# Reading a nanobody interface on a bacterial thioesterase domain

An arginine projects from a strand of the target, a bacterial thioesterase domain-containing protein, with nonpolar side chains and several lysines sharing the site. We compare variants of a nanobody against this surface. All structures and binding effects here are computed rather than measured, so they may be mistaken.

Target sequence: MDLRVYYEYTDFGGVVYHSNYLNFCERARSELFFQKGLSPHNNDEFFVVRSATIDWIKPAVFGDLLEVKTKLIEKKSASIVMYQEILRNDEVIFKATFKLAFLKNFKPAKIPLEIFEILE

Starting binder: EVKLVESGGGLVQPGGSLRLSCAASGFAVDDYYMGWYRQTPGKQRDLVADIDPYGDTDYGDSVKGRFTISRDNTKNTVYLQMNSLKPEDTAVYYCARAEFEGRGASNYWGQGTQVTVSS

Predicted complex (target, then binder):
Amino acid sequence: MDLRVYYEYTDFGGVVYHSNYLNFCERARSELFFQKGLSPHNNDEFFVVRSATIDWIKPAVFGDLLEVKTKLIEKKSASIVMYQEILRNDEVIFKATFKLAFLKNFKPAKIPLEIFEILE
Amino acid sequence: EVKLVESGGGLVQPGGSLRLSCAASGFAVDDYYMGWYRQTPGKQRDLVADIDPYGDTDYGDSVKGRFTISRDNTKNTVYLQMNSLKPEDTAVYYCARAEFEGRGASNYWGQGTQVTVSS
């Protein structure tokens, strides 16, 4: 997933505020579904982030064109681990690992097999 | 009323073993992520192990291969078997139930039980 940095994501001098990298990652995860005409949130079924490990390596700035790469690295019955990198000019500037829980009616639920096909 | 009661902590020599128990009431332990966390003074609580409703487990890197989380649904109890204990395992150990509200995650905590590994 590619995205342009606009002022709305930035703080002083056009530098991306640290929390917006998480928003970029969430958009990339959601785009895996949207690109196939599907939704990551379906009635009472959705993912929540349970934990994350984050490295802010280099700042992004206004006007940067970023690429978010997303990889499923672990799958369990009710949870997944996703690894995401944000690149500028093929250089990694941010990386994170997210542990996500799958919920139905706000309780842990088994991930349907078709969802793994979307995420792989 | 949701209630978590930890037991089984104590003093043990390096290389020893302990088994922690978390007796739960007010909910079924197999409906939630149940976990053990530990805390040393001045630090945040770190995940030791958790178990999901389907029996899948996760472990902190420093305890993999030494600790085992399990549960007994008929007793509504979660266990942590701790083997090959080291001084760095000294901490207060907390039982936890994961909460999922407002699209965020948090924990409902027990009172904690002290584990001390010392010669």

Numbering runs sequentially along each chain, without an antibody scheme. The arginine is target Arg50, which initially meets binder Tyr33 in CDR1, Asp50 in CDR2 and Phe100 in CDR3. Each candidate is made from, and compared with, the best design so far, called the parent.

## CDR1 and the strand face

Problem: What happens when the binder takes Y33V in CDR1 and R103D in CDR3?

Solution: The pair is predicted to be strongly deleterious. In the parent, Tyr33 lies against target Arg50, Ala101 and Pro108 and hydrogen-bonds to the backbone of Ala78, while binder Arg103 has no lasting contact. The candidate cannot be placed reliably, and neither mutation can be blamed alone.

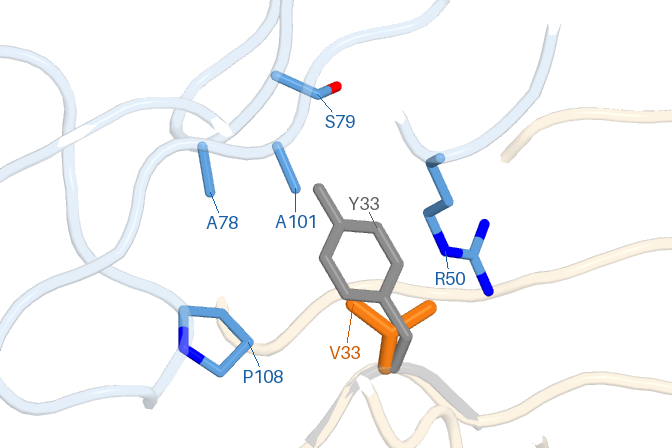
Y33V overlaid on the parent's pose, with the old side chain gray, the new one orange and target residues, including Arg50, Ala78 and Pro108, blue. Only one of the repeated predictions is pictured each time, with dashes for its possible hydrogen bonds; the text follows the consensus of the predictions, so the two can differ.

Problem: How does Y33R fare by itself?

Solution: Predicted affinity falls sharply, again without a dependable pose. Arginine removes the aromatic ring and would bring positive charge near target Arg50, either of which could be costly.

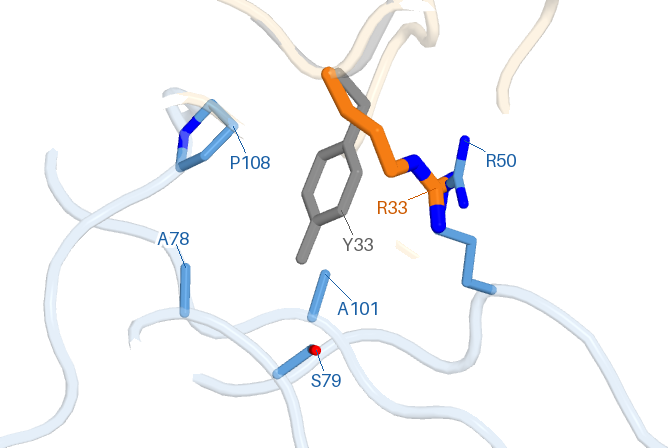
Y33R overlaid on the parent's pose beside target Arg50, Ala78, Ala101 and Pro108.

## Around the arginine and lysines

Problem: What follows from D52S in CDR2 together with A105V in CDR3?

Solution: The combination is predicted to be neutral and is not kept. Ser52 loses the aspartate's faint touch on target Ala78, while Val105 reaches target Arg50, where alanine had no steady partner. The effects may be small, or they may cancel.

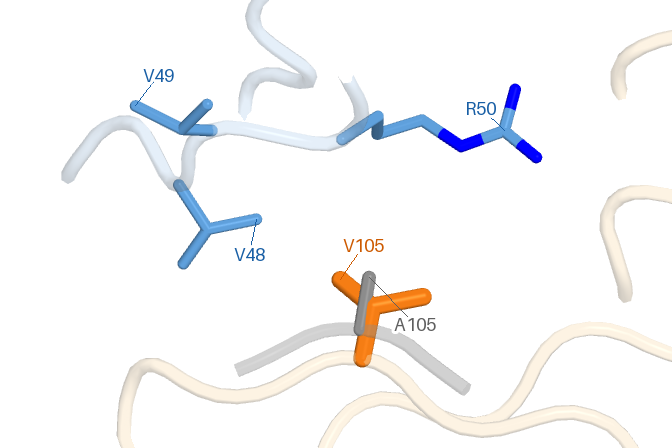
A105V with target Val48, Val49 and Arg50.

Problem: Suppose CDR2 trades charge for a nonpolar side chain with D58L. What then?

Solution: This is a poorer predicted binder. Asp58 forms salt bridges with target Lys76 and Lys99, whereas leucine only rests against Lys99. Nonpolar contact apparently cannot replace the charge pairing.

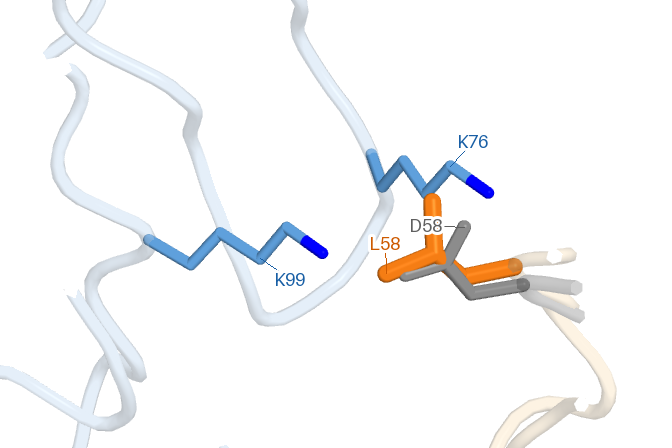
D58L with target Lys76 and Lys99.

Problem: And D50T, also in CDR2?

Solution: The calculation disfavors it. The salt bridge from binder Asp50 to target Arg50 gives way to a glancing contact, and the uncharged threonine probably suffers for that loss.

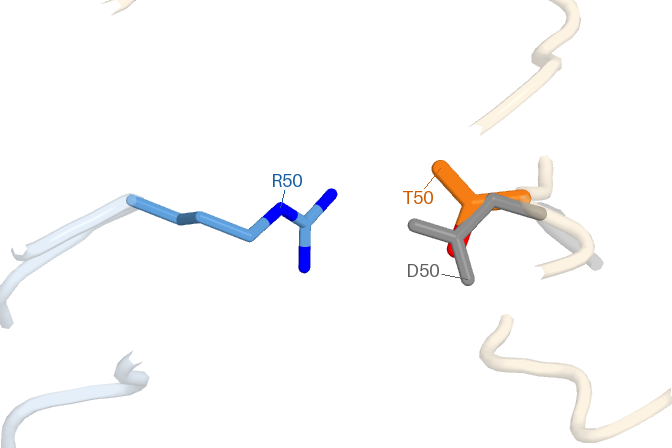
D50T beside target Arg50.

## Across the binder's loops

Problem: What does Y33W do in CDR1?

Solution: Predicted affinity rises, and this candidate becomes the parent. Trp33 keeps the contacts with target Arg50, Ala101 and Pro108, and leans on Ala78 instead of hydrogen-bonding to its backbone. The broader ring seems to outweigh losing that bond and the contact between binder Phe100 and target Pro108.

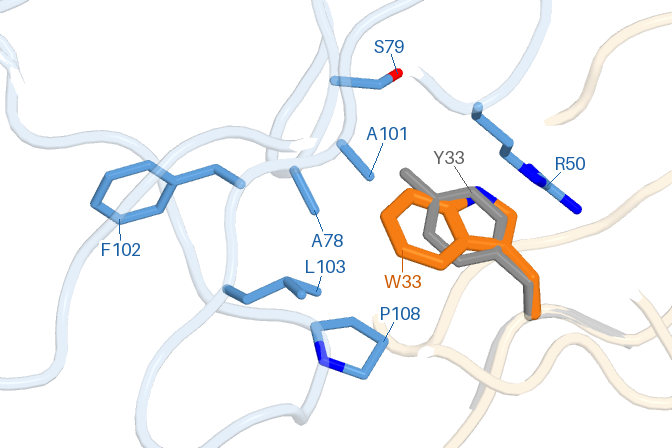
Y33W among target Arg50, Ala78, Ala101, Leu103 and Pro108.

Problem: Does A28T, earlier in CDR1, change the picture?

Solution: Predicted affinity holds about level, and the parent stays. Neither alanine nor threonine makes steady contact with the target.

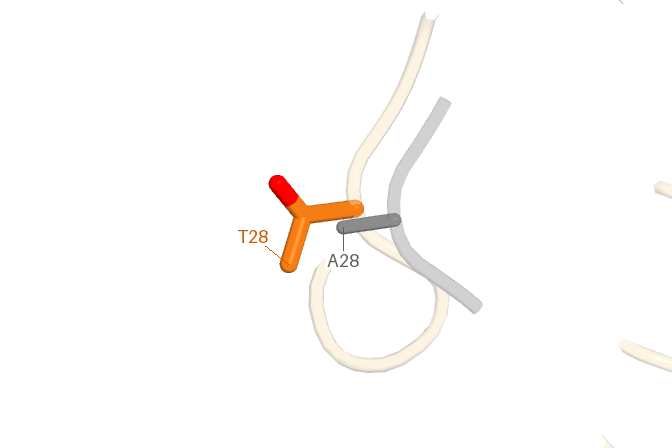
A28T, with no target residue near enough to draw.

Problem: How do D50W and Y54T fare together in CDR2?

Solution: They are expected to hurt badly. In this parent, Asp50 pairs with target Arg50 and Lys99, while Tyr54 covers target Ser77, Ala78, Ala109 and Lys110 and hydrogen-bonds to the Lys110 backbone. Losing the charge or the ring could matter, but no trustworthy pose emerges and the effects cannot be separated.

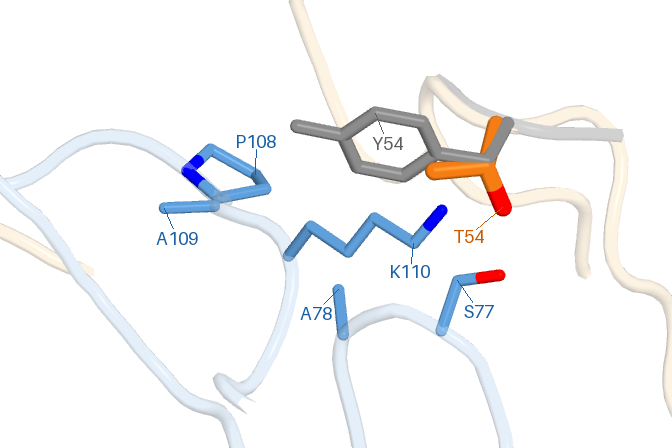
Y54T overlaid on the parent's pose near target Ser77, Ala78, Ala109 and Lys110.

Problem: What comes of A105W in CDR3?

Solution: It is predicted to be beneficial and is carried forward. Unlike alanine, Trp105 lies across target Val48, Arg50 and Ala101 and hydrogen-bonds to the Val49 backbone. A large ring bearing an NH plausibly suits a strand that offers both nonpolar surface and an exposed carbonyl.

The neighbors adjust too. Target Arg50 loses its packing with binder Trp33 and Phe100 and its salt bridge with Asp50, but gains a hydrogen bond with binder Tyr37. Trp33 now reaches target Leu103, and Phe100 reaches target Phe106.

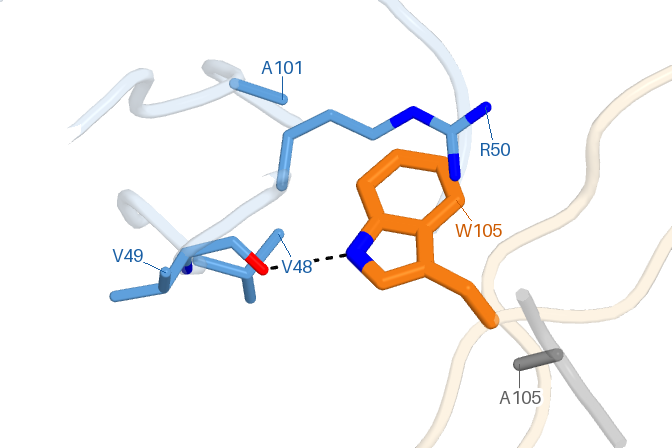
A105W with target Val48, Val49, Arg50 and Ala101.

Problem: What about a ring in CDR2, through D56Y?

Solution: Predicted affinity drops steeply. Asp56 sits against target Lys76 and hydrogen-bonds to the backbone and side chain of Ser77. Tyrosine touches the same residues without those bonds, suggesting that the short polar group is what counts.

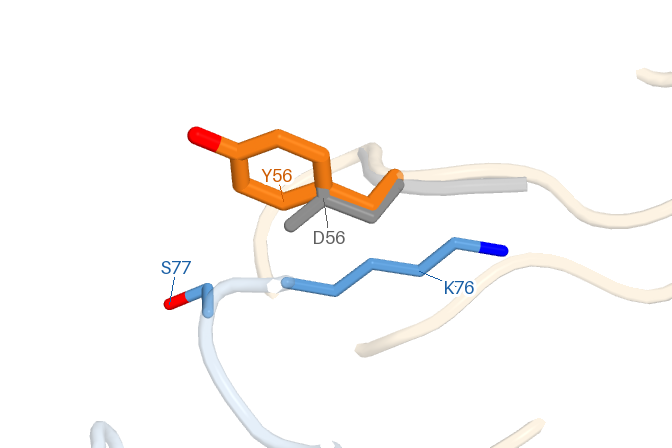
D56Y with target Lys76 and Ser77.

Problem: How does the calculation treat A98E in CDR3?

Solution: It comes out neutral, so Ala98 stays. Alanine only grazes target Arg50, while glutamate forms a salt bridge with it. The contacts do not explain why this brings no gain.

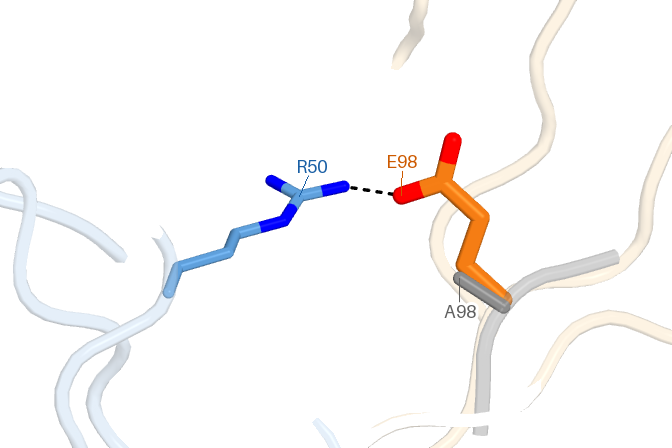
A98E beside target Arg50.

## The target's loops and neighboring strands

Problem: What is the effect of D52F in CDR2?

Solution: The candidate is a much poorer predicted binder. Asp52 just brushes target Ser77 and Ala78, whereas phenylalanine presses on Ser79. Binder Trp33 shifts from target Ala78 and Leu103 to Arg50 and Lys99, binder Tyr54 loses target Ala78, and binder Asp56 settles against target Ser77. The added bulk may be displacing its neighbors.

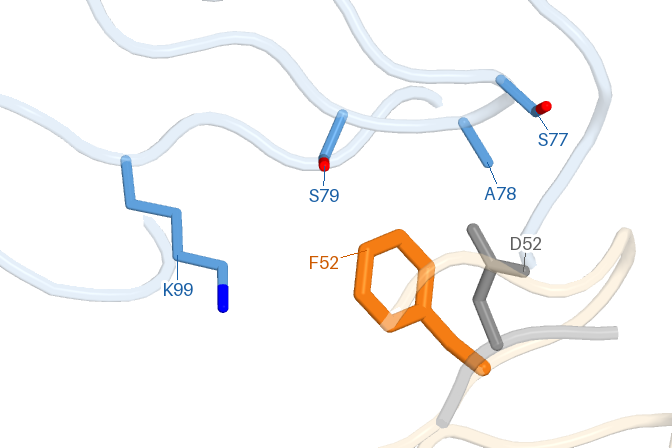
D52F among target Ser77, Ala78, Ser79 and Lys99.

Problem: Where do Y54M in CDR2 and F100G in CDR3 lead?

Solution: Together they are strongly disfavored by the calculation. Met54 still meets target Ser77, Ala78 and Lys110, but loses Ala109 and the backbone hydrogen bond. Gly100 gains a backbone hydrogen bond with target Phe106 but gives up the ring's packing against Val48, Leu103 and Phe106.

Elsewhere, binder Asp50 regains its bridge to target Arg50, while binder Asp56 loses target Lys76 and Trp105 loses its bond to target Val49. Lost aromatic surface is a likely cause, though each mutation's share is unknown.

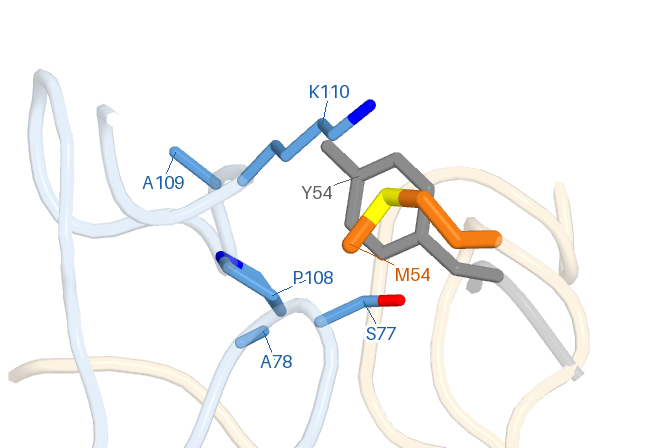
Y54M with target Ser77, Ala78, Ala109 and Lys110.

Problem: What does D31L do in CDR1?

Solution: It is predicted to be neutral and is left behind. Either side chain merely skims target Pro108, so the chemistry here probably matters little.

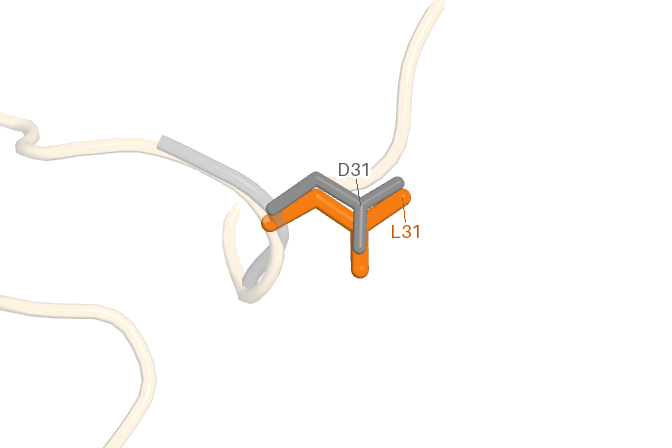
D31L, with no target residue close enough to show.

Problem: How does histidine behave in CDR2, as D52H?

Solution: The mutation is predicted to be highly deleterious. Light contact with target Ser77 and Ala78 becomes light contact with Lys76 and Ser79. Binder Trp33 leaves target Ala78 and Leu103 for Arg50, Ser79 and Lys99, and binder Tyr54 loses its bond to the target Lys110 backbone. Again a ring seems to unsettle its surroundings.

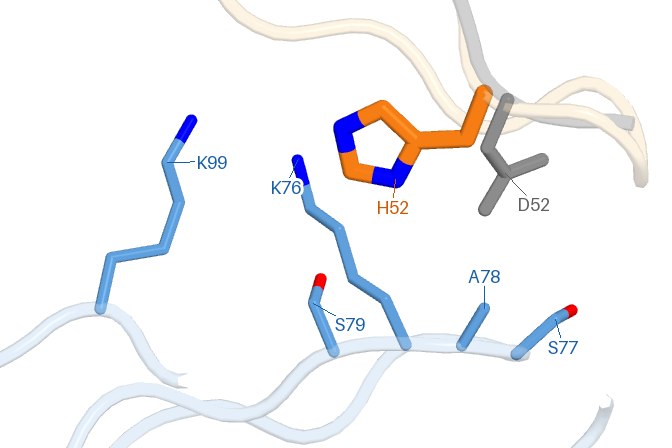
D52H among target Lys76, Ser77, Ala78 and Ser79.

Problem: What if W33Y in CDR1 is combined with D50E in CDR2?

Solution: The result is a better predicted binder and the new parent. Tyr33 keeps target Ala101 and Pro108 but lacks tryptophan's contacts with Ala78 and Leu103. Glu50 forms salt bridges with target Arg50 and Lys99, where the parent's Asp50 has no steady partner. Glutamate's longer reach is a plausible explanation, but no candidate tests it alone.

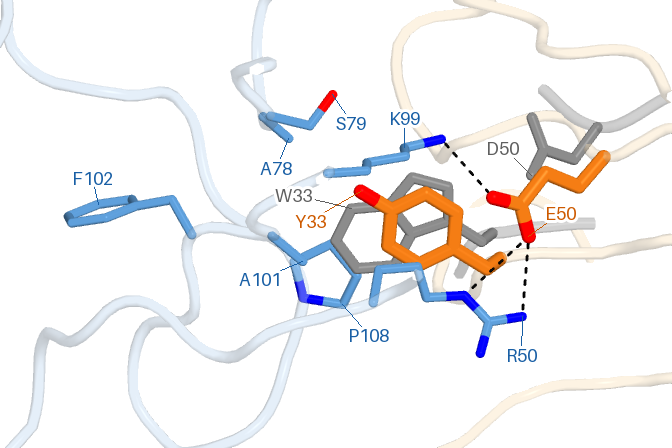
W33Y and D50E with target Arg50, Ala78, Lys99, Ala101 and Pro108.

Problem: What does G102R do in CDR3?

Solution: Predicted affinity hardly moves, and Gly102 stays. Glycine lightly touches target Phe106, and arginine finds no lasting contact, so little seems to be at stake.

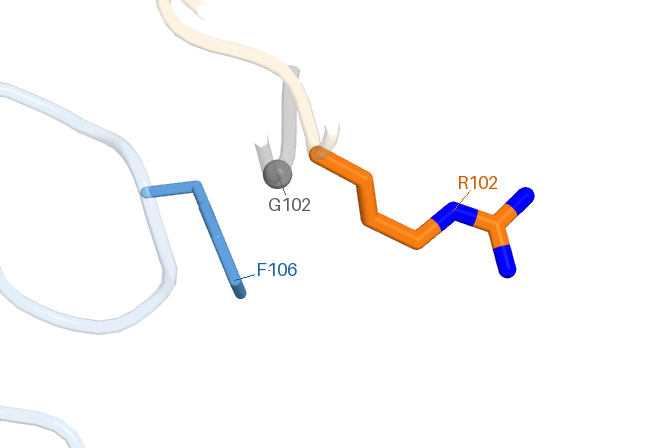
G102R near target Phe106.

Problem: How does A28T in CDR1 fare on this parent?

Solution: It is expected neither to help nor to hurt, and is not kept. Neither side chain engages the target.

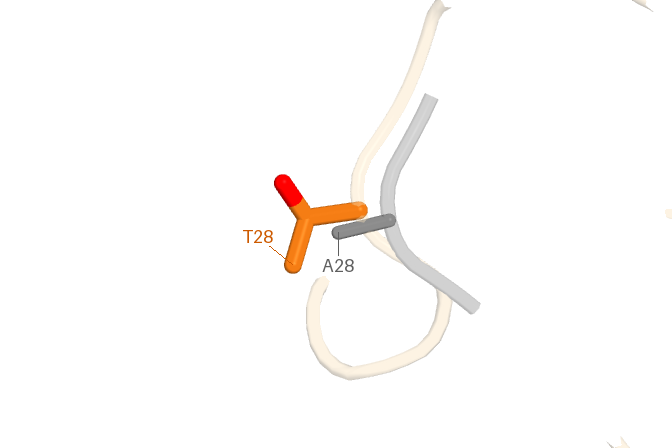
A28T, with no target residue within drawing range.

Problem: And D52Y, which gives CDR2 a ring with a hydroxyl?

Solution: Predicted affinity falls a long way. In place of aspartate's slight contact with target Ala78, tyrosine lies against target Lys99 and hydrogen-bonds to it. Binder Tyr33 and Asp56 gain packing with target Arg50 and Ser77, respectively. However, binder Tyr54 loses its bond to target Lys110, and binder Asp58 its bridge to target Lys76. As with the other rings here, disruption nearby appears to outweigh any gain.

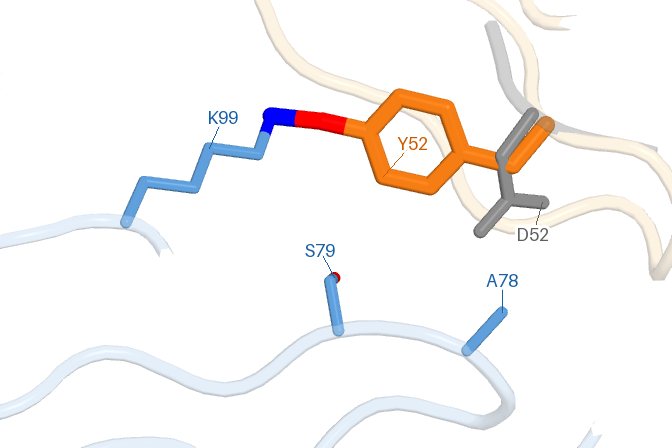
D52Y with target Ala78, Ser79 and Lys99.

## The whole interface

The best design in the series carries D50E and A105W, with tyrosine at position 33 as at the start. It is a far better predicted binder than the starting design, and its interface is modelled with confidence.

Final binder: EVKLVESGGGLVQPGGSLRLSCAASGFAVDDYYMGWYRQTPGKQRDLVAEIDPYGDTDYGDSVKGRFTISRDNTKNTVYLQMNSLKPEDTAVYYCARAEFEGRGWSNYWGQGTQVTVSS

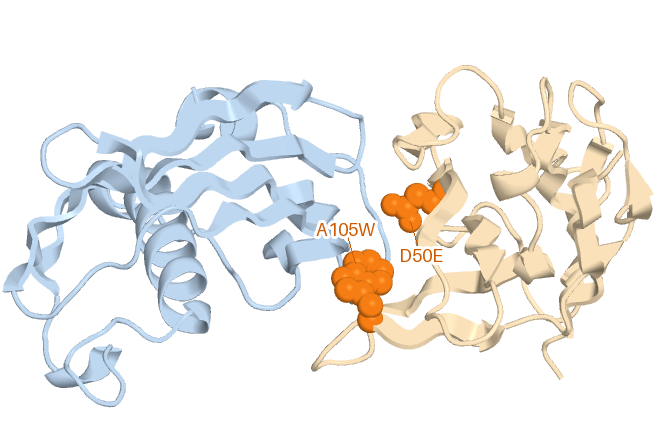
The final complex, with the target pale blue, the binder pale orange and the side chains that differ from the start as orange spheres.

The predictions favor aromatic side chains over the target's nonpolar surface. Binder Trp105 covers target Val48, Arg50 and Ala101 and bonds to the Val49 backbone. Binder position 33 suits tyrosine or tryptophan against target Ala101 and Pro108, with binder Pro53 also meeting that proline. Binder Tyr54 spans the target loops at Ser77 and Lys110, and binder Phe100 meets target Val48, Leu103 and Phe106, although neither ring is tested alone.

They also favor well-placed acids: binder Glu50 for target Arg50 and Lys99, binder Asp58 for target Lys76 and Lys99, and binder Asp56 for the target Ser77 backbone. The backbone of binder Thr57 adds a hydrogen bond to target Lys76.

The predictions argue against removing those acids, placing arginine at binder position 33, or putting a ring at position 52, where a small side chain appears to fit best. A new contact alone does not ensure higher predicted affinity, especially when it disturbs those around it.